# Mutating an antibody Fv against MoaD

An arginine on a strand of the bacterial molybdenum cofactor biosynthesis protein MoaD stood out at this site, surrounded by two phenylalanines, a glutamate and a lysine from the starting antibody. All structures here were computed, so read every binding outcome as a prediction rather than a measurement.

Target: MPIDLKCYATLAPLTPGNAGEFPIVDGETVLELAARLAIPHEEIKIVFVNGVTVELDHVLHDGDRVGIFPPVGGG

Starting Fv: VH: EVQLVQSGAEVKKPGSSVKVSCKASGGSFRNHIYSWVRQAPGQGLEWMGAILPIVGYINYAQKFQGRVTITADESTSTAYMELSSLRSEDTAVYYCARMEPFTGAAAYWGQGTLVTVSS VL: NFMLTQPHSVSESPGKTVTISCTRSSGSIGSNFVQWYQQRPGSAPTTVIYENSKRPSGVPDRFSGSIDSSSNSASLTISGLKTEDEADYYCQSQDDTDIGVVFGGGTKLTVL

The two are predicted to dock like this:
């Protein structure tokens, strides 16, 4: 089962076409996901998973809702 | 439980500014979206703008760009909306709402602040 | 961006079923979650449906929400209509790429 993914602000252009049902690898972390999306880790300010903020080593699960925000510059 | 308490009603003259506060309690402040939504008498809900305090990310509706300023103070768990160059058509009830970042759902609303603009 | 269009008013008798539509002007209705709010006179809005079809705790199961891709619309359905359901109802959806939201124009429900 995939995740539901949103990339915000300056990261929006990096949002994949299948973001609403984005496949993950079993045991995949937020940092590993960001790498697959070509998002440099320094361009990640905060990540929400299911409405709570998480660290980059957080392990993702099927059905997760993942939102990625960049550092200040959205506005 | 989560509550949003807004500042009291205001009567303003045309050309002045108003700043409405929205104090959040009963939960985490910085990781939610705080939207400002107004409602003129007999009219519908109109989104004005929002802030996500944890990132400092702010977005304004095009109609209000240049007249509205939205801020947040994490130390007091309070969001603010300031509307400048007031006109009579700005007479409305102004609501704050706490929205879930991923879905945009507004689970909590402030009680509303009536702003009356009259000469 | 897009608009959400609702009928201005609907009316129905107690015990009957009413459906309020919410049509998205451009892009897909399914791209973002749709919420529905109830507003009684003099009160702030309250959520009756979120995430297209979910009910918050305390909202009776006679309130239901749905999405129809073919008409590019969302619907709020209230069965077993009660006089206390008389209120204004607003649909809302999030902007595709931003933290902003769009509200429908609102529908006044009258229970006759």
């Amino acid at each position: 089962m995939p995740i539901d993914l949103k990339c915000y602000a300056t990261l929006a252009p990096l949002t994949p076409g299948n973001a609403g049902e984005f496949p993950i690898v079993d045991g995949e972390t937020v940092l590993e996901l960001a790498a697959r999306l070509a998002i440099p880790h320094e361009e990640i300010k905060i990540v929400f998973v299911n409405g709570v903020t998480v660290e980059l080593d957080h392990v993702l699960h099927d059905g997760d809702r993942v939102g990625i925000f960049p550092p200040v510059g959205g506005g | 439980e989560v509550q949003l308490v807004q500042s009291g009603a205001e009567v303003k003259k045309p050309g002045s500014s108003v700043k409405v506060s929205c104090k959040a309690s009963g939960g985490s402040f910085r990781n939610h979206i705080y939207s400002w939504v107004r409602q003129a008498p007999g009219q519908g809900l109109e989104w004005m703008g929002a802030i996500l305090p944890i990132v400092g990310y702010i977005n304004y509706a095009q109609k209000f760009q240049g007249r509205v300023t939205i801020t947040a103070d994490e130390s007091t768990s309070t969001a603010y909306m300031e509307l400048s160059s007031l006109r009579s058509e700005d007479t409305a009830v102004y609501y704050c709402a706490r929205m879930e970042p991923f879905t945009g759902a507004a689970a909590y609303w402030g009680q509303g602040t009536l702003v009356t603009v009259s000469s | 961006n897009f608009m959400l269009t609702q009928p201005h008013s609907v009316s129905e008798s107690p015990g009957k079923t009413v459906t309020i539509s919410c049509t998205r002007s451009s892009g897909s209705i399914g791209s973002n979650f749709v919420q529905w709010y109830q507003q009684r006179p003099g009160s702030a809005p309250t959520t009756v449906i979120y995430e297209n079809s979910k009910r918050p705790s305390g909202v009776p199961d006679r309130f239901s929400g749905s999405i129809d891709s073919s008409s590019n619309s969302a619907s709020l359905t209230i069965s077993g209509l009660k006089t206390e359901d008389e209120a204004d109802y607003y649909c809302q959806s999030q902007d595709d790429t931003d933290i902003g939201v769009v509200f429908g124009g609102g529908t006044k429900l009258t229970v006759l």

Numbering is sequential along each chain. Besides that arginine, Arg65, the target presented Lys6, Tyr8 and a hydrophobic patch of Ile46, Phe48 and Phe69.

## Design 1: heavy-chain V55I/M99L, light-chain D98T

Predicted affinity after these mutations turned out higher, and this became the parent sequence. In CDR-H2, Ile55 kept valine's contacts with target Lys45, Ile46 and Phe69 and also reached Val72. The extra hydrophobic coverage plausibly helped, though it was never tested alone. Heavy-chain Leu99 made no steady contact, and light-chain Thr98 only grazed the target.

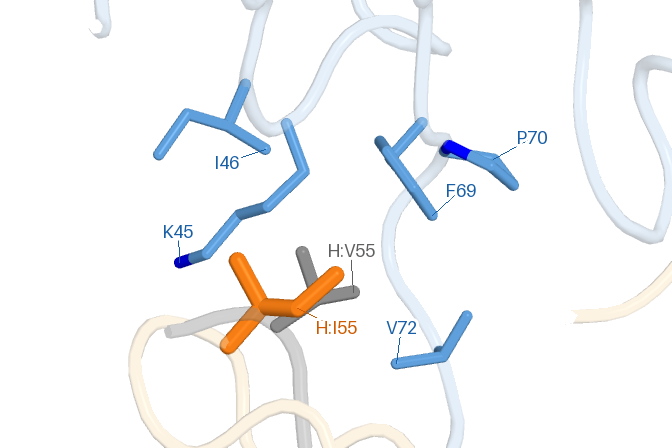
Heavy-chain V55I, old side chain gray and new orange, with target Lys45, Ile46, Phe69 and Val72 in blue. These views use one predicted model apiece and draw its polar contacts as dashes; the text goes by what most predictions agree on, which may be fewer bonds.

## Design 2: heavy-chain I54Q/I55M, light-chain F33D

This binder was predicted to stick far worse than the parent sequence. Heavy-chain Gln54 added a hydrogen bond to target Thr53, but Met55 lost target Val72. Light-chain Asp33 replaced aromatic packing against target Arg65 with a salt bridge. The new polar bonds apparently could not repay the lost nonpolar contact.

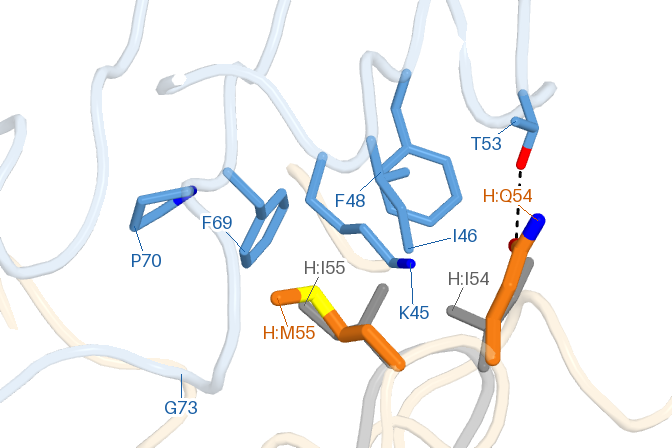
Heavy-chain I54Q/I55M with target Lys45, Ile46, Thr53 and Phe69.

## Design 3: light-chain G30T/T97G

The pair outperformed the parent sequence in the model and was carried forward. In CDR-L3, Gly97 gave up packing against target Ala12 but kept its backbone bond with Ala9, while light-chain Thr30 had no steady contact. Heavy-chain Phe102 regained a backbone hydrogen bond to target Lys6, lost in design 1, as light-chain Asp95 lost its own. Glycine may have let the loops settle differently.

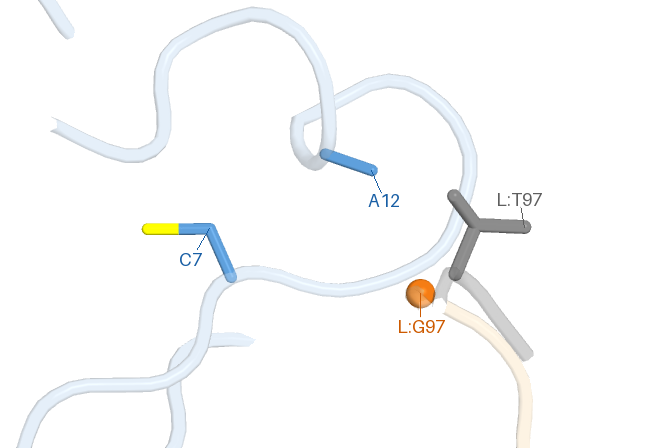
Light-chain T97G with target Cys7 and Ala12.

## Design 4: heavy-chain T103R, light-chain I99V

By the model's reckoning, this was a weaker binder than the parent sequence. In CDR-H3, Arg103 formed a salt bridge with target Asp4 but also put positive charge beside target Lys6. The shorter light-chain Val99 nearly lost touch with target Phe69. Either repulsion or thinner packing could account for the decline.

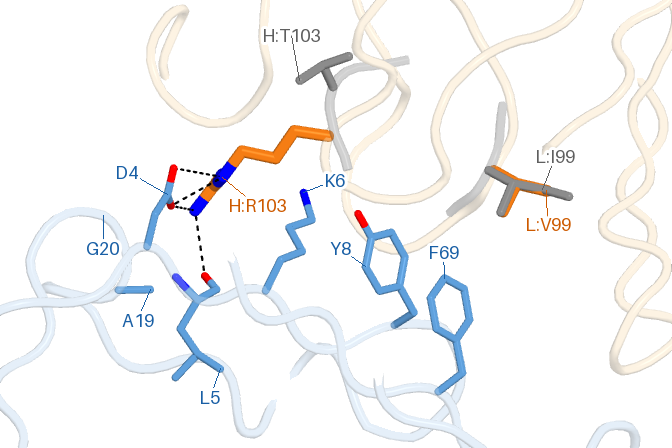
Heavy-chain T103R and light-chain I99V with target Asp4, Lys6, Tyr8 and Phe69.

## Design 5: heavy-chain I33V/I58T/F102W

Modelled binding moved downward from the parent sequence. Heavy-chain Trp102 kept phenylalanine's contacts with target Asp4, Lys6, Arg65 and Val66 and added Leu5, but heavy-chain Pro101 lost its backbone hydrogen bond to target Tyr8. The bigger ring may have displaced the loop. Heavy-chain Thr58 settled against target Gly75, while Val33 stayed off the interface.

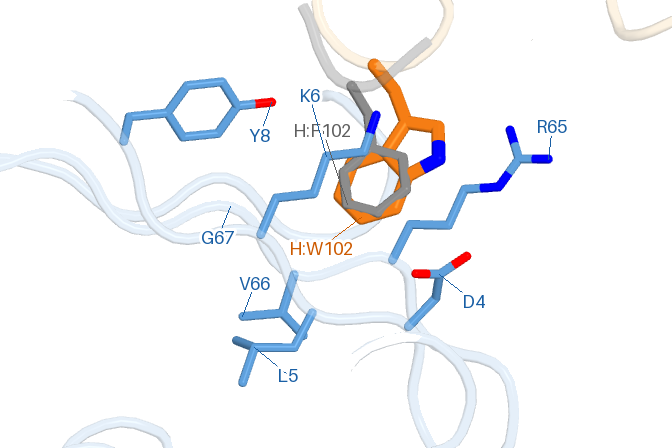
Heavy-chain F102W with target Leu5, Lys6, Tyr8 and Arg65.

## Design 6: heavy-chain L52I/F102M

The predicted interface was far worse than that of the parent sequence. Heavy-chain Ile52 held target Phe69 but lost Phe48. Heavy-chain Met102 lay against target Arg65, Val66 and Gly67, abandoning Asp4 and Lys6. Both replacements were hydrophobic, which suggested that shape mattered at one or both positions.

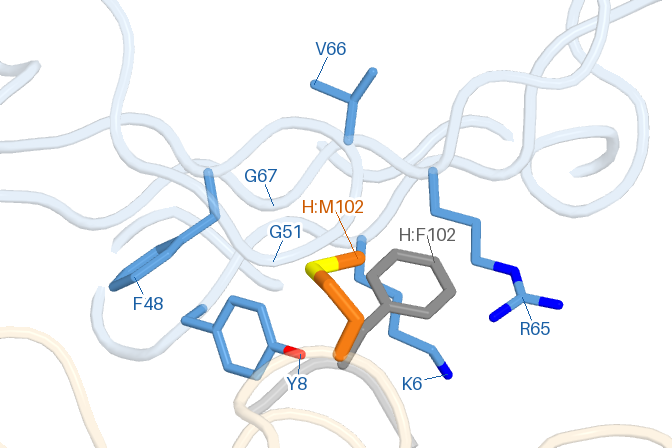
Heavy-chain F102M with target Lys6, Arg65, Val66 and Gly67.

## Design 7: heavy-chain N31D, light-chain S31E

Computed affinity came out about unchanged, so the parent sequence stayed. Heavy-chain Asp31 rested against target Phe48 as asparagine had. Light-chain Glu31, like serine, only brushed target Lys6, so the added negative charges found no salt-bridge partner.

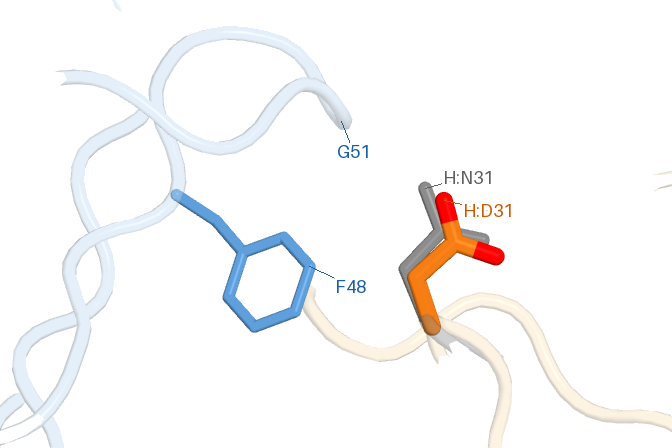
Heavy-chain N31D with target Phe48 and Gly51.

## Design 8: heavy-chain H32Y/P101V

This binder was expected to hold the target better than the parent sequence, and replaced it. In CDR-H3, Val101 retained proline's backbone bond to target Tyr8 and its packing against Phe48, and added Phe69. Heavy-chain Asn31 slipped off target Phe48. Valine's reach across both rings was a plausible cause, although heavy-chain Tyr32, without steady contact, could have helped indirectly.

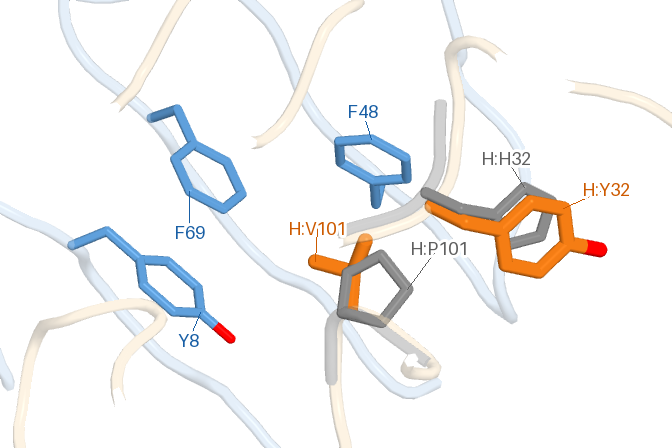
Heavy-chain H32Y/P101V with target Tyr8, Phe48 and Phe69.

## Design 9: heavy-chain F102W, light-chain N32Q

The variant underperformed the parent sequence in the prediction. Light-chain Gln32 preserved asparagine's hydrogen bond to target Lys6. Heavy-chain Trp102 again reached target Leu5, and again the neighbouring backbone lost its bond to target Tyr8; light-chain Ile99 also left target Phe69. The repetition strengthened the suspicion that tryptophan was too bulky.

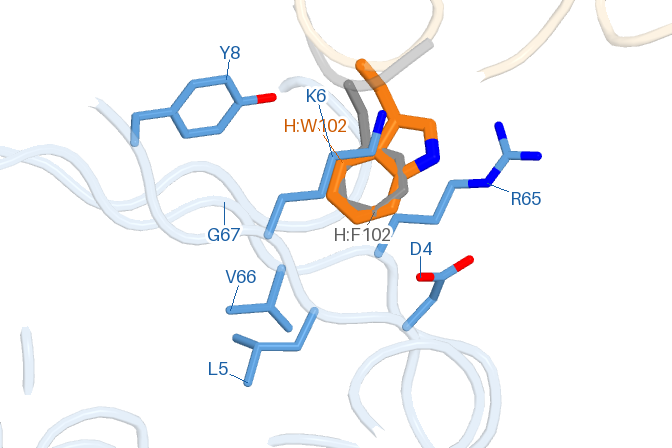
Heavy-chain F102W with target Asp4, Leu5, Tyr8 and Val66.

## Design 10: heavy-chain I54V, light-chain N32G

The model judged this about as good a binder as the parent sequence, which was retained. Heavy-chain Val54 kept target Ile46 and added Phe48, while light-chain Gly32 forfeited the hydrogen bond to target Lys6. Either that bond was worth little or the new packing offset its loss.

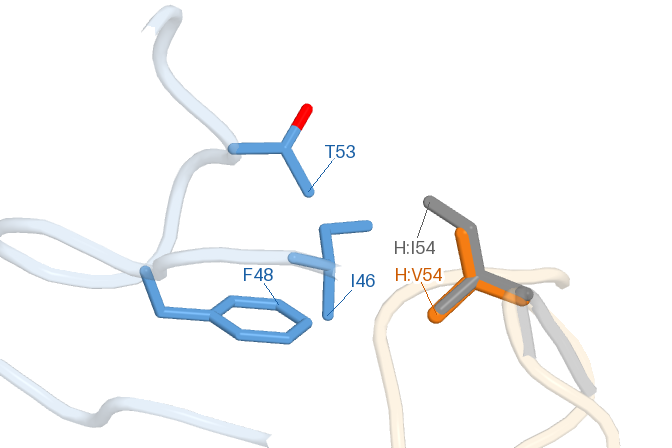
Heavy-chain I54V with target Ile46, Phe48 and Thr53.

## Design 11: heavy-chain Y57L, light-chain N32E/Q94S

Predicted binding moved neither clearly up nor down, leaving the parent sequence in place. Heavy-chain Leu57 kept target Phe69 and Val72 but lost Ala9. Light-chain Glu32 turned a hydrogen bond with target Lys6 into a salt bridge, while Ser94 dropped glutamine's bond to that same lysine. Gains and losses may have cancelled.

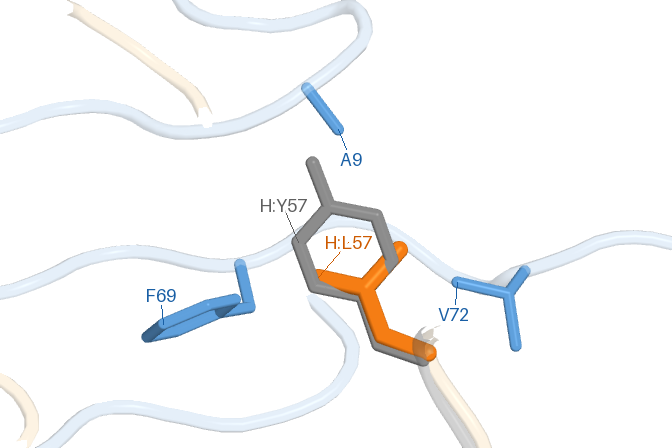
Heavy-chain Y57L with target Ala9, Phe69 and Val72.

## Design 12: heavy-chain V101P, light-chain G97T

The computed interface was worse than that of the parent sequence. Both mutations restored starting residues. Heavy-chain Pro101 lost valine's packing against target Phe48 and Phe69, and light-chain Thr97 recovered target Ala12. This supported a contribution from at least one of the two earlier mutations, without separating them.

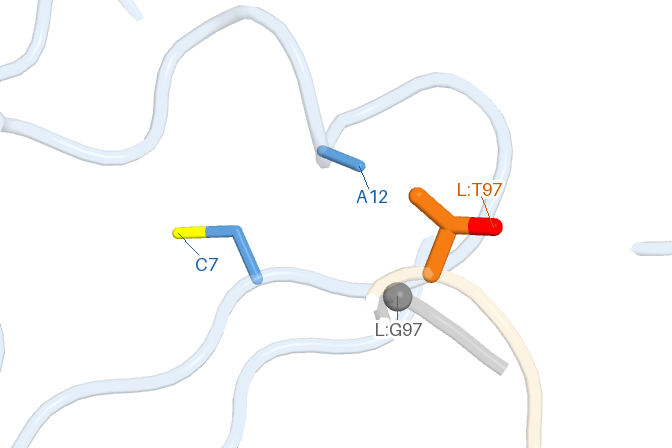
Light-chain G97T with target Cys7 and Ala12.

## Design 13: heavy-chain N31D/F102E

Predicted affinity ended up below that of the parent sequence. Heavy-chain Glu102 formed a salt bridge with target Arg65 and bonded to the backbone of Asn50 and Gly51, but left Asp4, Lys6 and Val66. Heavy-chain Asp31 leaned on target Phe48. Since N31D had been tolerated in design 7, losing the ring was the likelier cause.

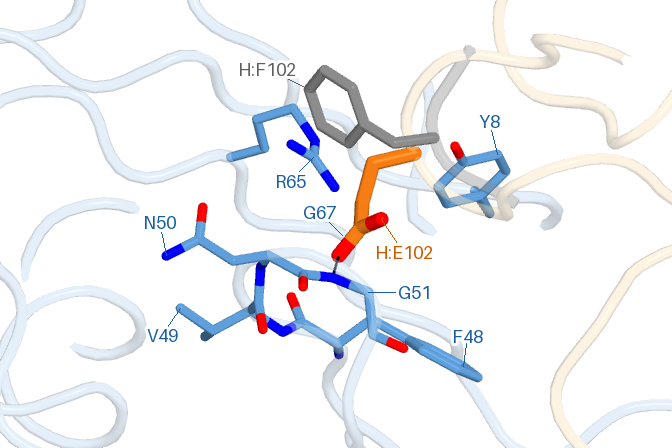
Heavy-chain F102E with target Phe48, Asn50, Gly51 and Arg65.

## Design 14: heavy-chain V101L/T103S

This Fv was predicted to grip less well than the parent sequence. Heavy-chain Leu101 still covered target Phe48 and Phe69 but lost the backbone bond to Tyr8, perhaps because the longer side chain pushed the loop outward. Heavy-chain Ser103 lost only a faint touch on target Arg65.

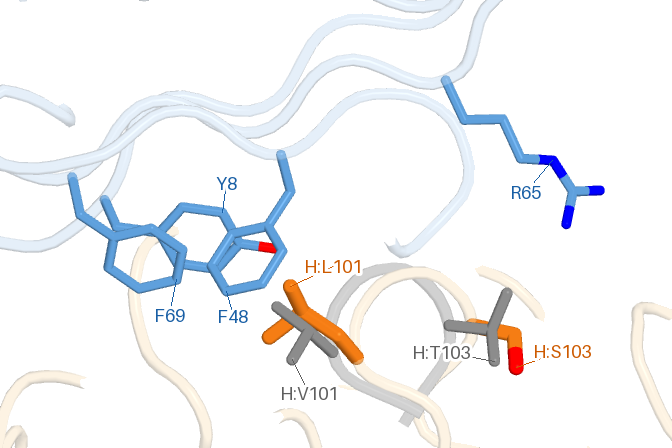
Heavy-chain V101L/T103S with target Tyr8, Phe48, Arg65 and Phe69.

## Design 15: heavy-chain N31F/E100T/T103G

In the model, this variant fell short of the parent sequence. Heavy-chain Phe31 gained packing against target Thr53, while Thr100 and Gly103, like their predecessors, made little or no contact. Between those two, heavy-chain Val101 and Phe102 lost their backbone bonds to target Tyr8 and Lys6, suggesting that the flanking residues had helped shape CDR-H3.

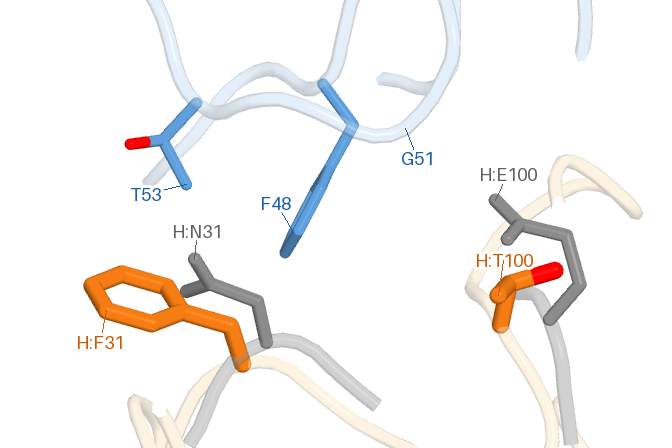
Heavy-chain N31F/E100T with target Phe48, Gly51 and Thr53.

## Design 16: light-chain F33D/T98F

The model made this a far weaker binder than the parent sequence. Light-chain Phe98 gained contact with target Ala9, and Asp33 again exchanged packing against target Arg65 for a salt bridge. Both designs containing F33D fell steeply, though neither isolated it. A ring against arginine may be worth more than a charge pair that must shed water to form.

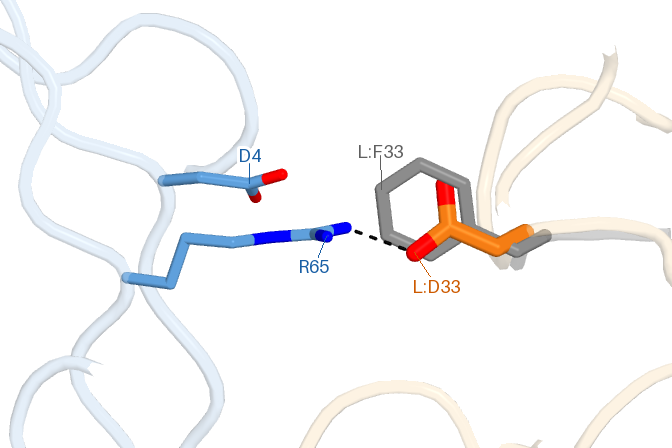
Light-chain F33D with target Asp4 and Arg65.

## Design 17: heavy-chain N31T/Y57R, light-chain G97H

Computed binding shifted downward relative to the parent sequence. Heavy-chain Arg57 lost target Ala9 but bonded to the backbone of Pro70, and heavy-chain Thr31 remained peripheral. Light-chain His97 added a bond to the backbone of target Cys7 and packing against Ala12 and Thr15. These contacts, mostly gains, did not explain the decline.

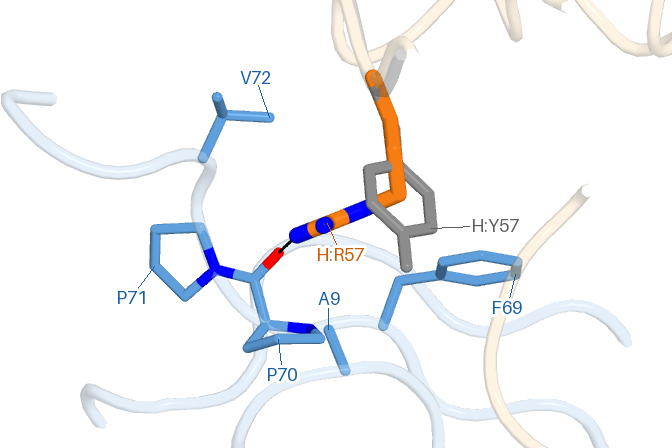
Heavy-chain Y57R with target Ala9, Phe69, Pro70 and Val72.

## The resulting Fv

Design 8 was the best overall, with a confidently modelled interface and far better predicted binding than the start. It carried heavy-chain H32Y/V55I/M99L/P101V and light-chain G30T/T97G/D98T.

Final Fv: VH: EVQLVQSGAEVKKPGSSVKVSCKASGGSFRNYIYSWVRQAPGQGLEWMGAILPIIGYINYAQKFQGRVTITADESTSTAYMELSSLRSEDTAVYYCARLEVFTGAAAYWGQGTLVTVSS VL: NFMLTQPHSVSESPGKTVTISCTRSSGSITSNFVQWYQQRPGSAPTTVIYENSKRPSGVPDRFSGSIDSSSNSASLTISGLKTEDEADYYCQSQDDGTIGVVFGGGTKLTVL

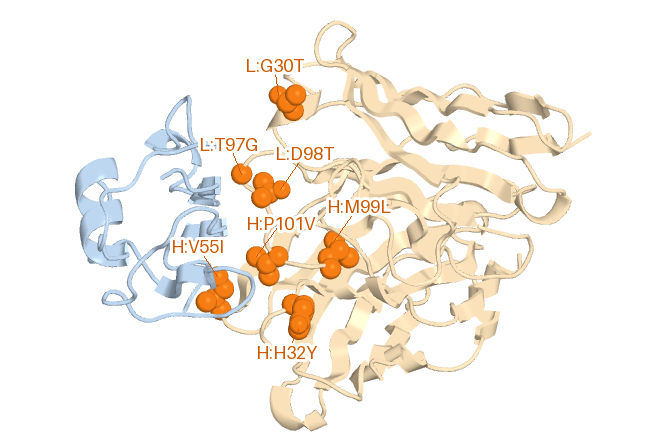
The final complex, target pale blue and binder pale orange, with side chains that differ from the start as orange spheres.

## What MoaD wanted from a binder

The predictions favored closely fitted nonpolar side chains over target Ile46, Phe48, Phe69 and Val72, supplied by heavy-chain Leu52, Ile54, Ile55, Tyr57 and Val101 and light-chain Ile99. Heavy-chain Val54 and Leu57 appeared tolerable too. Around target Arg65, they favored phenylalanine at both heavy-chain 102 and light-chain 33, with the unmutated light-chain Glu51 providing the salt bridge.

They also favored glycine at light-chain 97 and an intact hydrogen bond from the heavy-chain 101 backbone to target Tyr8; every design that lost this bond was predicted to bind worse. The polar partners of target Lys6, light-chain Asn32 and Gln94, looked more negotiable.

With the caveat that mutations always came in groups, the predictions argued against trading either phenylalanine for an acid, putting tryptophan or methionine at heavy-chain 102, lengthening heavy-chain Val101 to leucine, or placing positive charge beside target Lys6.